# Nanobody variants against RNA polymerase subunit RPABC1

The binder covered a patch of strands and neighbouring loops on RPABC1, a subunit shared by RNA polymerases I, II and III. All structures and binding outcomes here came from computation, and none was measured.

Target sequence: MDDEAETYKLWRIRKTVLQMCHDRGYLVSQDELDQSLEQFKGVFGDKPSEGKPARSQLIVMVAHNDDPTDTLIVQFPDNPKIGVDPIKGFFKKMQGDAKNARIPHSILVVQIGLTPAARELIGELQNKKFSFEVFLESELLINITEHHLVPKHVILTPEEKQELLNR

Starting nanobody: QVQLQESGGGLVQAGGSLRLSCAASGYTGSAVLNGWYRQAPGKEREFVAAIDSADKTAYADSVKGRFTISRDNAKNTVYLQMNSLKPEDTAVYYCAALYPRGDPGWYWGQGTQVTVSS

In silico complex, binder last:
């Protein structure tokens, strides 16, 4: 996949993630919800083959509108398949220190998947205090074709609606 | 490095007021969330107030109507105005910030003591 296609894919995945966070009641700025492809390129770059962006730079951190202590982090690991050590690192970031706030919810967006050991570890880390979700990036792609499909149940922002109408 | 420094704590008579400040340095962007937490002796640290990047606020029930969180982005400073203070408000108050870039995560100040005498 060339840099142009990969950049478009990463932008769409991150946009879907931001919309998902918003739909779950997390505060996502209107600027991030409405971020255009050109704005994405300006912030993150357009040469992922050169690490611009690296997936790890796409991180999302948000607080819930109703309870700011309910925070969610979304991480995009650079490794295509995720083993145990990266999972331990991600969980450590969620825990905080002994007297500081922790991040109770984590989402990983993975390219290929998890090793069996990593999947088992995530299952052990689940509890009432921590939520740890995994999505394949393919699950987060909304296949909006280049000829103007409009999903029935997607609420477009004014800018997205205007972009669709201007086709 | 990101550093948060609280100030404005002290001894105050019940019914009085204090204004805490939290100055941030070492970070060039905006926090996703700024907050105040407090810890009384022998108790767990508890949430007091928070303000997000859209200036939406939340408060613990025990402080609603008495405490107000605010932010001055030009000064990289977050405030906690504490009115109608009660002896139960006696605690070390910690400011906190959630930063999205650099080394993302929660950052904490060292804490400032607030003591409310009867």
């Amino acid at each position: 996949m060339d840099d142009e296609a990969e950049t478009y894919k990463l932008w769409r995945i991150r946009k879907t993630v931001l919309q998902m966070c918003h739909d779950r009641g997390y505060l996502v700025s209107q600027d991030e919800l409405d971020q255009s492809l050109e704005q994405f390129k300006g912030v993150f770059g357009d040469k992922p083959s050169e690490g611009k962006p690296a997936r790890s730079q796409l991180i999302v951190m948000v607080a819930h509108n109703d309870d700011p202590t309910d925070t969610l982090i979304v991480q995009f690991p650079d490794n295509p398949k995720i083993g145990v050590d990266p999972i331990k690192g991600f969980f450590k970031k969620m825990q905080g220190d002994a007297k500081n706030a922790r991040i109770p919810h984590s989402i990983l967006v993975v390219q290929i998947g998890l090793t069996p050991a990593a999947r088992e570890l995530i299952g052990e880390l689940q509890n009432k205090k921590f939520s740890f979700e995994v999505f394949l990036e393919s699950e987060l792609l909304i296949n909006i074709t280049e000829h103007h499909l409009v999903p029935k149940h997607v609420i477009l922002t004014p800018e997205e609606k205007q972009e669709l109408l201007n086709r | 490095q990101v550093q948060l420094q609280e100030s404005g704590g002290g001894l105050v008579q019940a019914g009085g007021s204090l204004r805490l400040s939290c100055a941030a340095s070492g970070y060039t962007g905006s926090a996703v969330l700024n907050g105040w937490y407090r810890q009384a002796p022998g108790k767990e640290r508890e949430f007091v107030a928070a303000i997000d990047s859209a200036d939406k606020t939340a408060y613990a029930d025990s402080v609603k109507g008495r405490f107000t969180i605010s932010r001055d982005n030009a000064k990289n400073t977050v405030y906690l105005q504490m009115n109608s203070l009660k002896p139960e408000d006696t605690a070390v108050y910690y400011c906190a910030a959630l930063y999205p870039r650099g080394d993302p995560g929660w950052y904490w100040g060292q804490g400032t003591q607030v003591t409310v005498s009867s």

Residues were numbered sequentially along each chain, without an antibody numbering scheme. At the start, the binder's CDR1 and CDR2 lay against target L27, M61, V62, N65 and P68, while CDR3 reached target I59, M61, T71 and A101. Each variant was built on, and compared with, the best design so far, called the baseline.

## P100V

With P100V, the binder was predicted to hold the target much less firmly. This CDR3 proline had only grazed target I59 and M61, yet the variant had no reliable pose. Its rigid ring may have helped shape the loop.

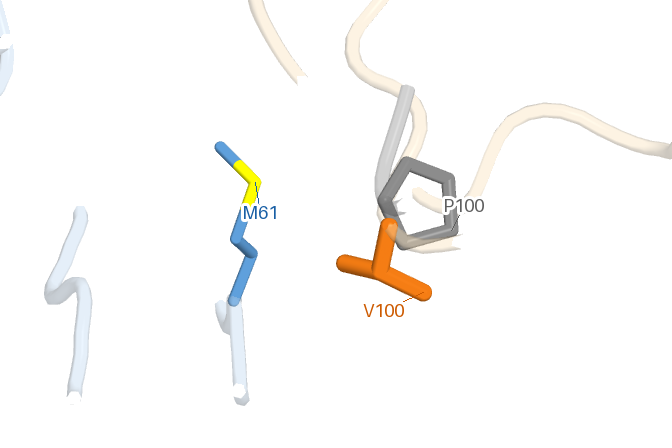
P100V near target M61, overlaid on the earlier pose, with the old side chain gray, the new one orange and target residues blue. The close-ups each come from a single predicted structure, whose polar contacts are dashed; a bond that most other predictions lack is treated as absent in the text.

## A58V

Our model suggested that A58V greatly hindered recognition. The CDR2 alanine had rested against target P68, and with valine the complex could not be placed confidently. There was probably little room for a branched side chain.

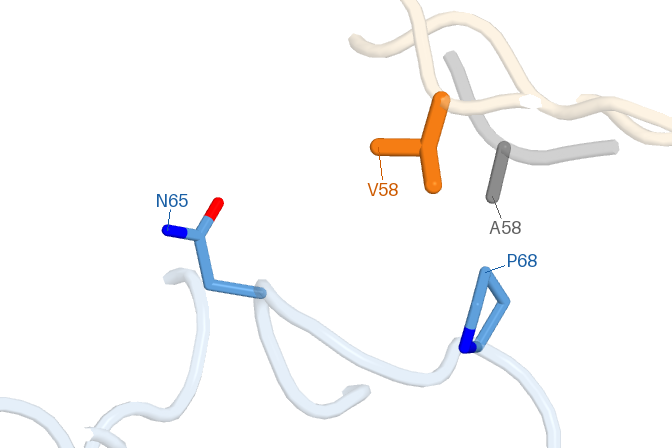
A58V beside target N65 and P68.

## L33V

Following L33V, predicted binding was enhanced, and this variant became the baseline. Both leucine and valine at this CDR1 position packed against target P68, so the contacts did not explain the gain. The shorter side chain may have fitted the proline ring more comfortably.

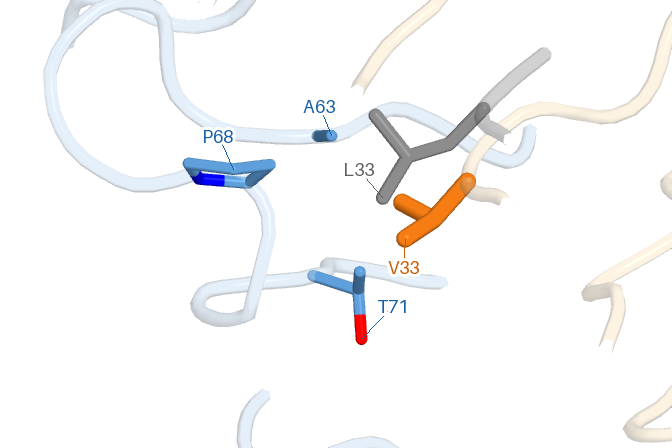
L33V with target A63, P68 and T71.

## T57W

The predicted change in binding for T57W was a decrease. The CDR2 threonine had brushed target P68, whereas tryptophan made no lasting contact with the target. The large ring apparently found no surface to cover.

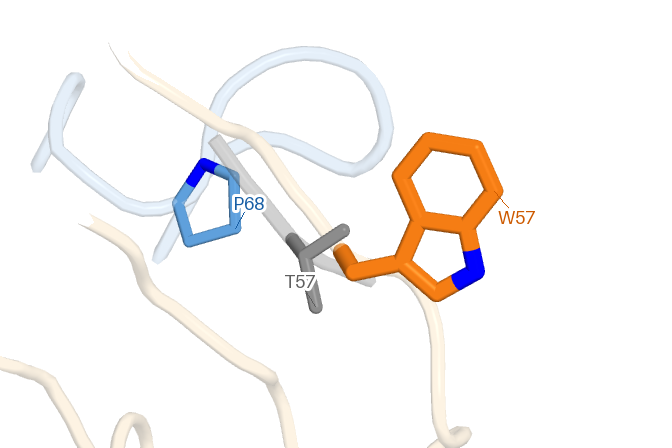
T57W near target P68.

## D52F

The D52F variant was predicted to bind far more loosely. The CDR2 aspartate had lain against target L27 and P68, and phenylalanine left no dependable pose. A bulky ring with no hydrogen-bonding groups may have suited this partly polar site poorly.

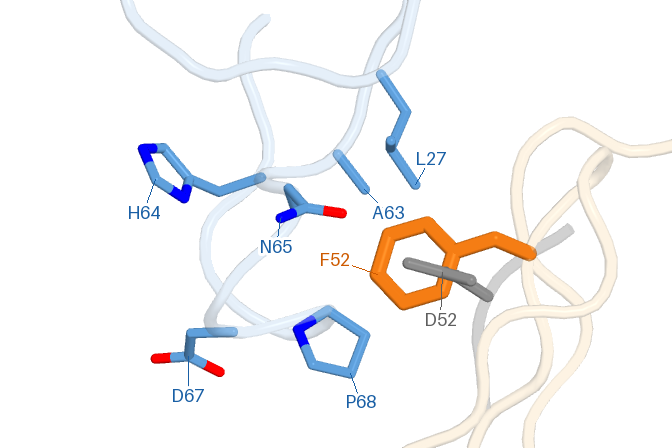
D52F among target L27, A63, N65 and P68.

## K56R and P104F

With K56R and P104F together, the modelled hold on the target was much weaker. Binder K56 in CDR2 had touched target N65, and P104 in CDR3 had touched target I59. The variant gave no trustworthy pose, and neither mutation could be blamed individually.

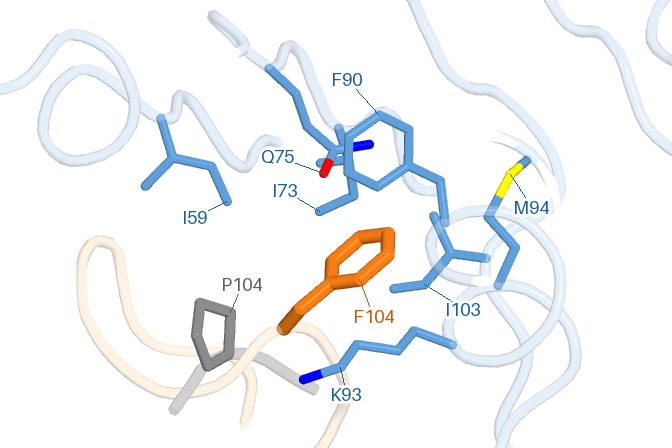
P104F with target I59, I73, Q75 and K93.

## V32E and Y99N

Our model suggested that V32E with Y99N severely hindered recognition, leaving no convincing pose. Binder V32 in CDR1 had packed against target M61, V62 and A63, while Y99 in CDR3 only skimmed target M61. Placing a charge on that nonpolar patch was a plausible cost, though the pairing left this unresolved.

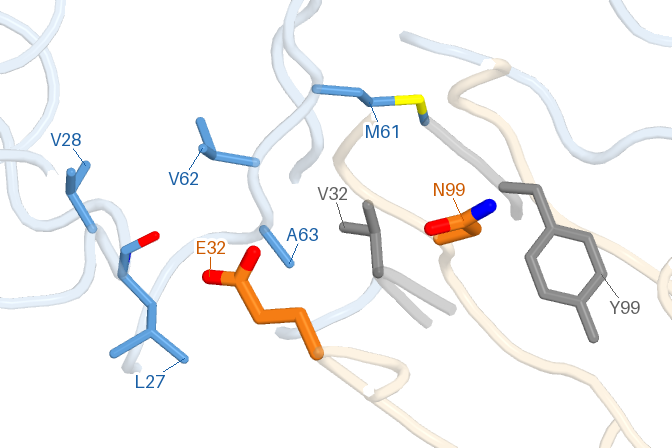
V32E and Y99N with target L27, M61, V62 and A63.

## P100N

Following P100N, predicted binding was reduced. Asparagine packed against target M61 and hydrogen-bonded to its backbone, and binder R101 no longer sat near the like charge of target R14. These seemingly helpful changes did not account for the loss. As with valine, giving up proline's backbone restraint may have mattered more.

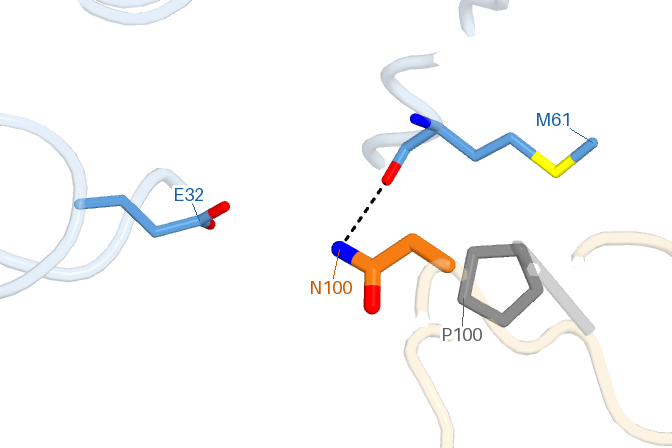
P100N near target E32 and M61.

## D52I

For D52I, the computed effect was a decrease in binding. Isoleucine kept target P68 but exchanged target L27 for N65, and the pose shifted. Binder R101 gained contact with target E32, while binder V32 lost target M61 and V62, and binder A54 lost target L27. This second nonpolar replacement seemed to displace useful packing nearby.

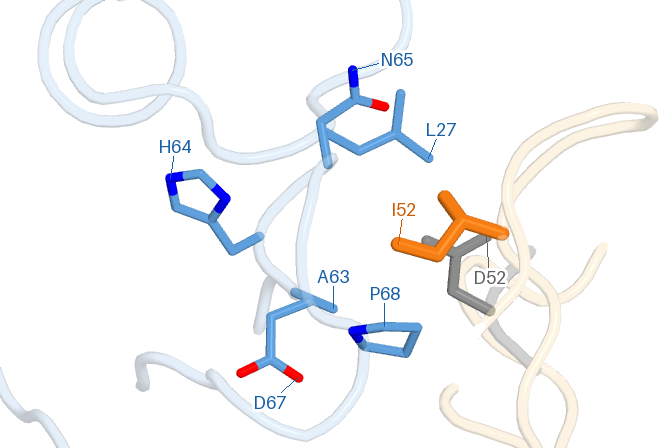
D52I among target L27, A63, N65 and P68.

## Y99Q

The Y99Q variant was predicted to bind more loosely. Glutamine, like tyrosine, made only glancing contact with target M61, but binder A50 lost its packing against target P68. The effect was probably indirect.

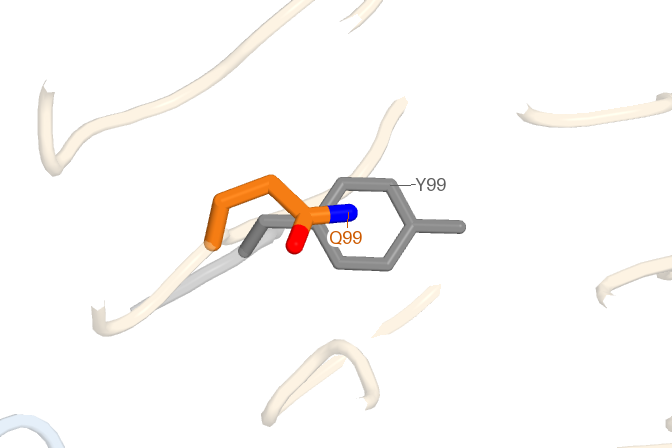
Y99Q, with no target residue close enough to be drawn.

## I51F and Y99R

With I51F and Y99R, the binder was expected to hold the target far less firmly. Binder I51 in CDR2 had been only marginally in contact with target P68, as had Y99 with target M61. No reliable pose emerged, and such faint contacts explained neither the loss nor which mutation caused it.

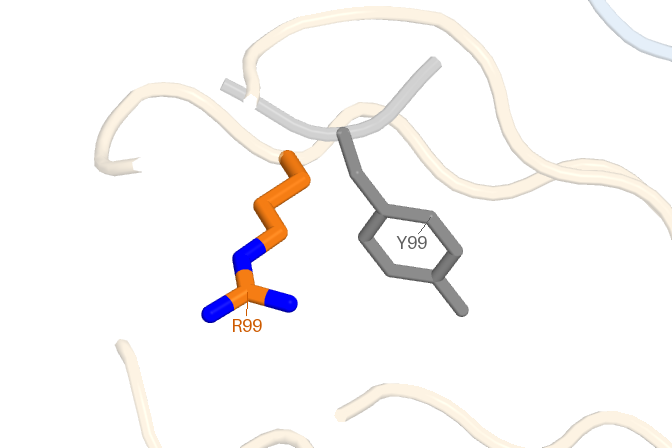
Y99R, with no target residue near enough to be shown.

## D52H

Our model suggested that D52H greatly enhanced recognition, and it joined L33V in the baseline. Histidine retained target L27 and P68, added packing against target A63 and N65, and hydrogen-bonded to the N65 backbone. Binder K56 gave up its own contact with that residue. Histidine seemed to supply both a flat packing surface and a polar group, a combination that phenylalanine and isoleucine lacked.

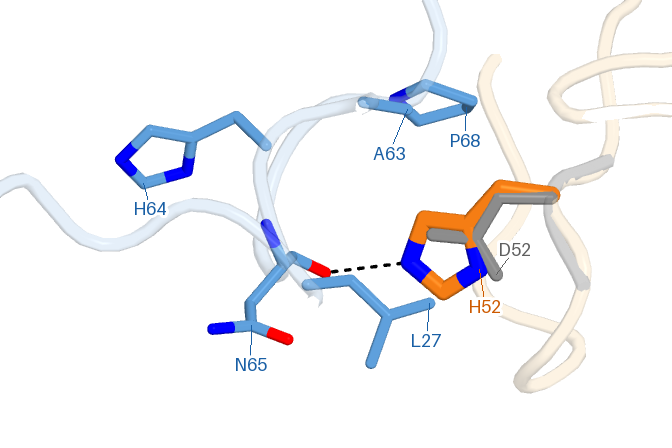
D52H among target L27, A63, H64, N65 and P68.

## A58P

Following A58P, predicted binding was sharply reduced. Alanine's contact with target P68 gave way to an uncertain pose, as it had with valine. Both results suggested a tight space, and proline may also have distorted the binder's backbone.

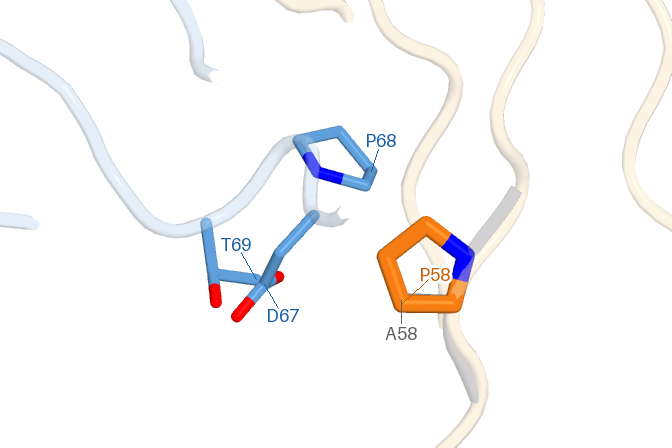
A58P, overlaid on the earlier pose, beside target D67, P68 and T69.

## Y99D and P104W

The predicted change for Y99D with P104W was an increase in binding, and both entered the baseline. Position 99 still only grazed target M61. Tryptophan kept proline's contacts with target I59 and M61 and extended to target I73, Q75, K93 and I103. It hydrogen-bonded to target Q75 and, through its backbone, to target K93. Elsewhere, binder Y37 gained a hydrogen bond to the target N100 backbone, and binder P100 packed against target M61.

The broad indole ring appeared well matched to this largely nonpolar surface with polar edges. Neither mutation was tested alone, however, so the credit belonged to the pair.

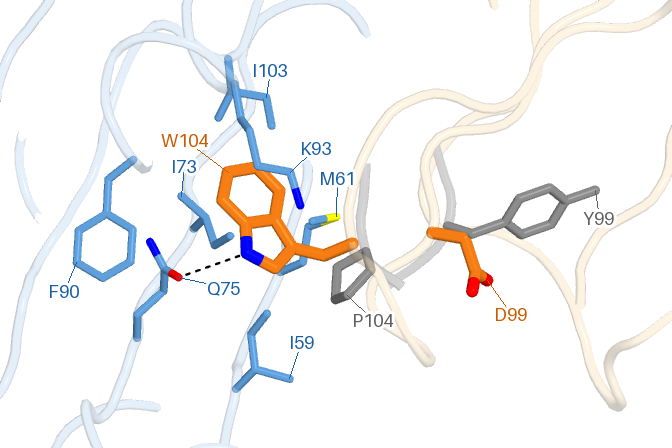
P104W and Y99D with target I59, M61, I73, Q75, K93 and I103.

## A54F

The A54F variant was predicted to bind much more loosely. Phenylalanine kept this CDR2 position's contact with target L27 and added target S29. The contacts did not explain the drop, although the ring may have crowded this edge of the site.

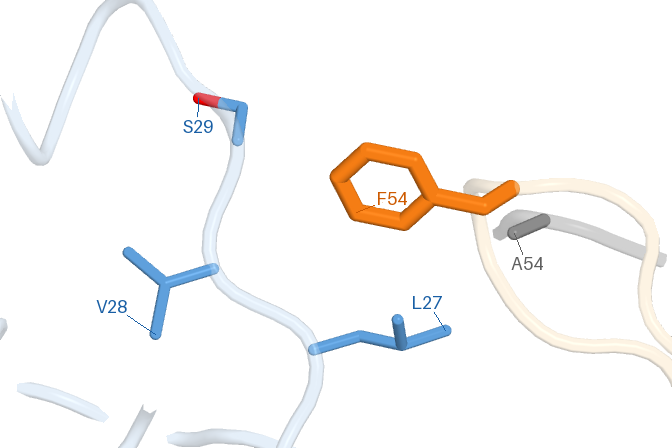
A54F beside target L27, V28 and S29.

## K56L

With K56L, the predicted hold on the target was far weaker. Lysine had by now been lying against target D66. Leucine touched both target D66 and P68, but binder H52 lost its packing and hydrogen bond with target N65. Disturbing H52, and removing a positive charge beside an acidic residue, probably outweighed the added contact.

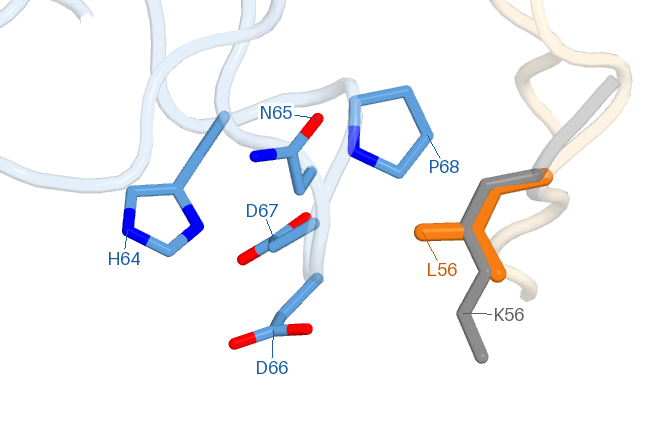
K56L along the target loop from H64 to P68.

## V33A

Our model suggested that V33A strongly hindered recognition. Valine had packed against target P68, and alanine yielded no credible pose. Together with the leucine result, this pointed to a size optimum, with a methyl group too small to fill the space.

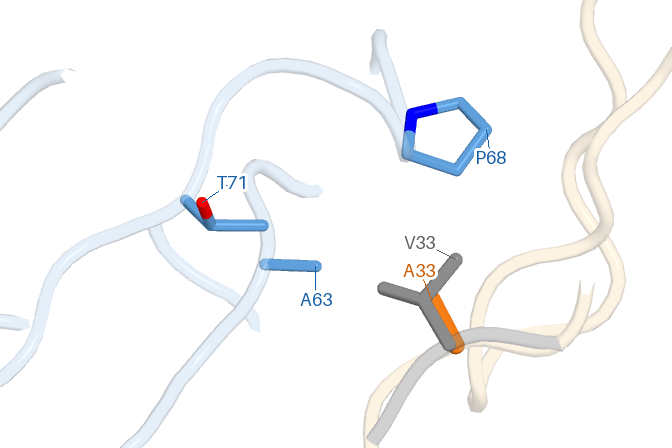
V33A, overlaid on the earlier pose, with target A63, P68 and T71.

## A50L

Following A50L, predicted binding was greatly reduced. Leucine kept this CDR2 position's contact with target P68 and added target T69, while binder W108 gained packing and a hydrogen bond to the backbone at target K99. However, binder F47 lost target T69, and binder Y37 lost its packing and hydrogen bond with target N100. The extra bulk seemed to pry these framework residues away.

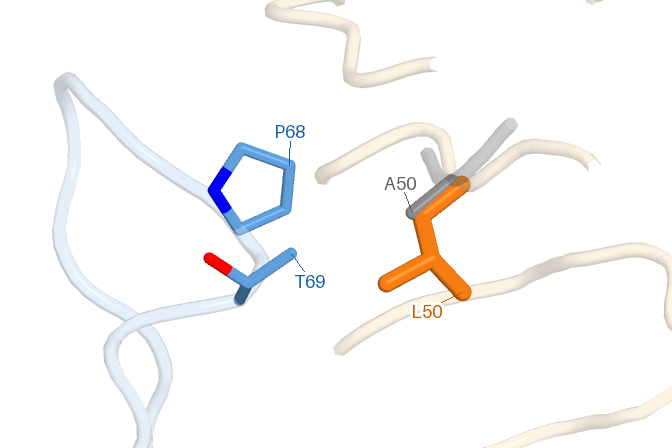
A50L beside target P68 and T69.

## The final design

The best design carried L33V, D52H, Y99D and P104W. It had a confidently modelled interface and was predicted to bind far better than the starting nanobody.

Final sequence: QVQLQESGGGLVQAGGSLRLSCAASGYTGSAVVNGWYRQAPGKEREFVAAIHSADKTAYADSVKGRFTISRDNAKNTVYLQMNSLKPEDTAVYYCAALDPRGDWGWYWGQGTQVTVSS

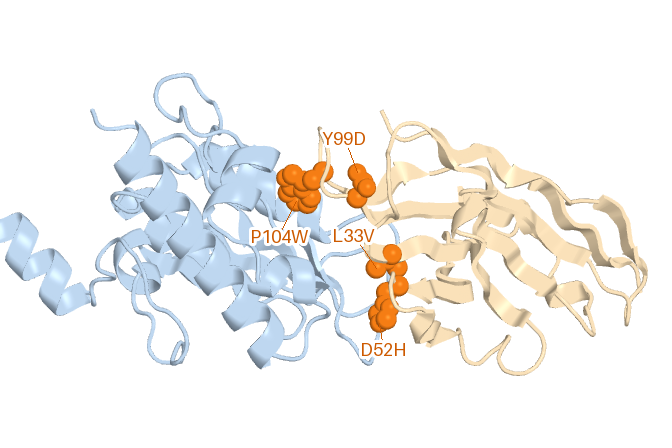
The final complex, with the target pale blue, the binder pale orange and side chains that differ from the start as orange spheres.

## What the predictions favored

Around target P68, the predictions favored compact binder side chains: valine at 33 and alanine at 50 and 58. Alanine was also preferred at 54, against target L27. Position 52 did best with histidine, which could both pack and hydrogen-bond to the target N65 backbone, and lysine at 56 remained the preferred neighbour for target D66.

Target M61 was covered by nonpolar binder residues V32, L98 and P100. The favored design, which also carried D99, spread W104 from there across target I59, I73 and I103, with hydrogen bonds to target Q75 and K93. Binder D103 formed a salt bridge with that same lysine. Aromatic binder residues Y37, F47, W106 and W108 lined the target loop from D97 to A101, though none was mutated.

The predictions argued against enlarging binder positions 50, 54, 57 or 58, shrinking 33 to alanine, replacing P100, or placing purely nonpolar side chains at 52 or 56. An added contact was no guarantee of better predicted binding, especially when neighbouring residues lost theirs.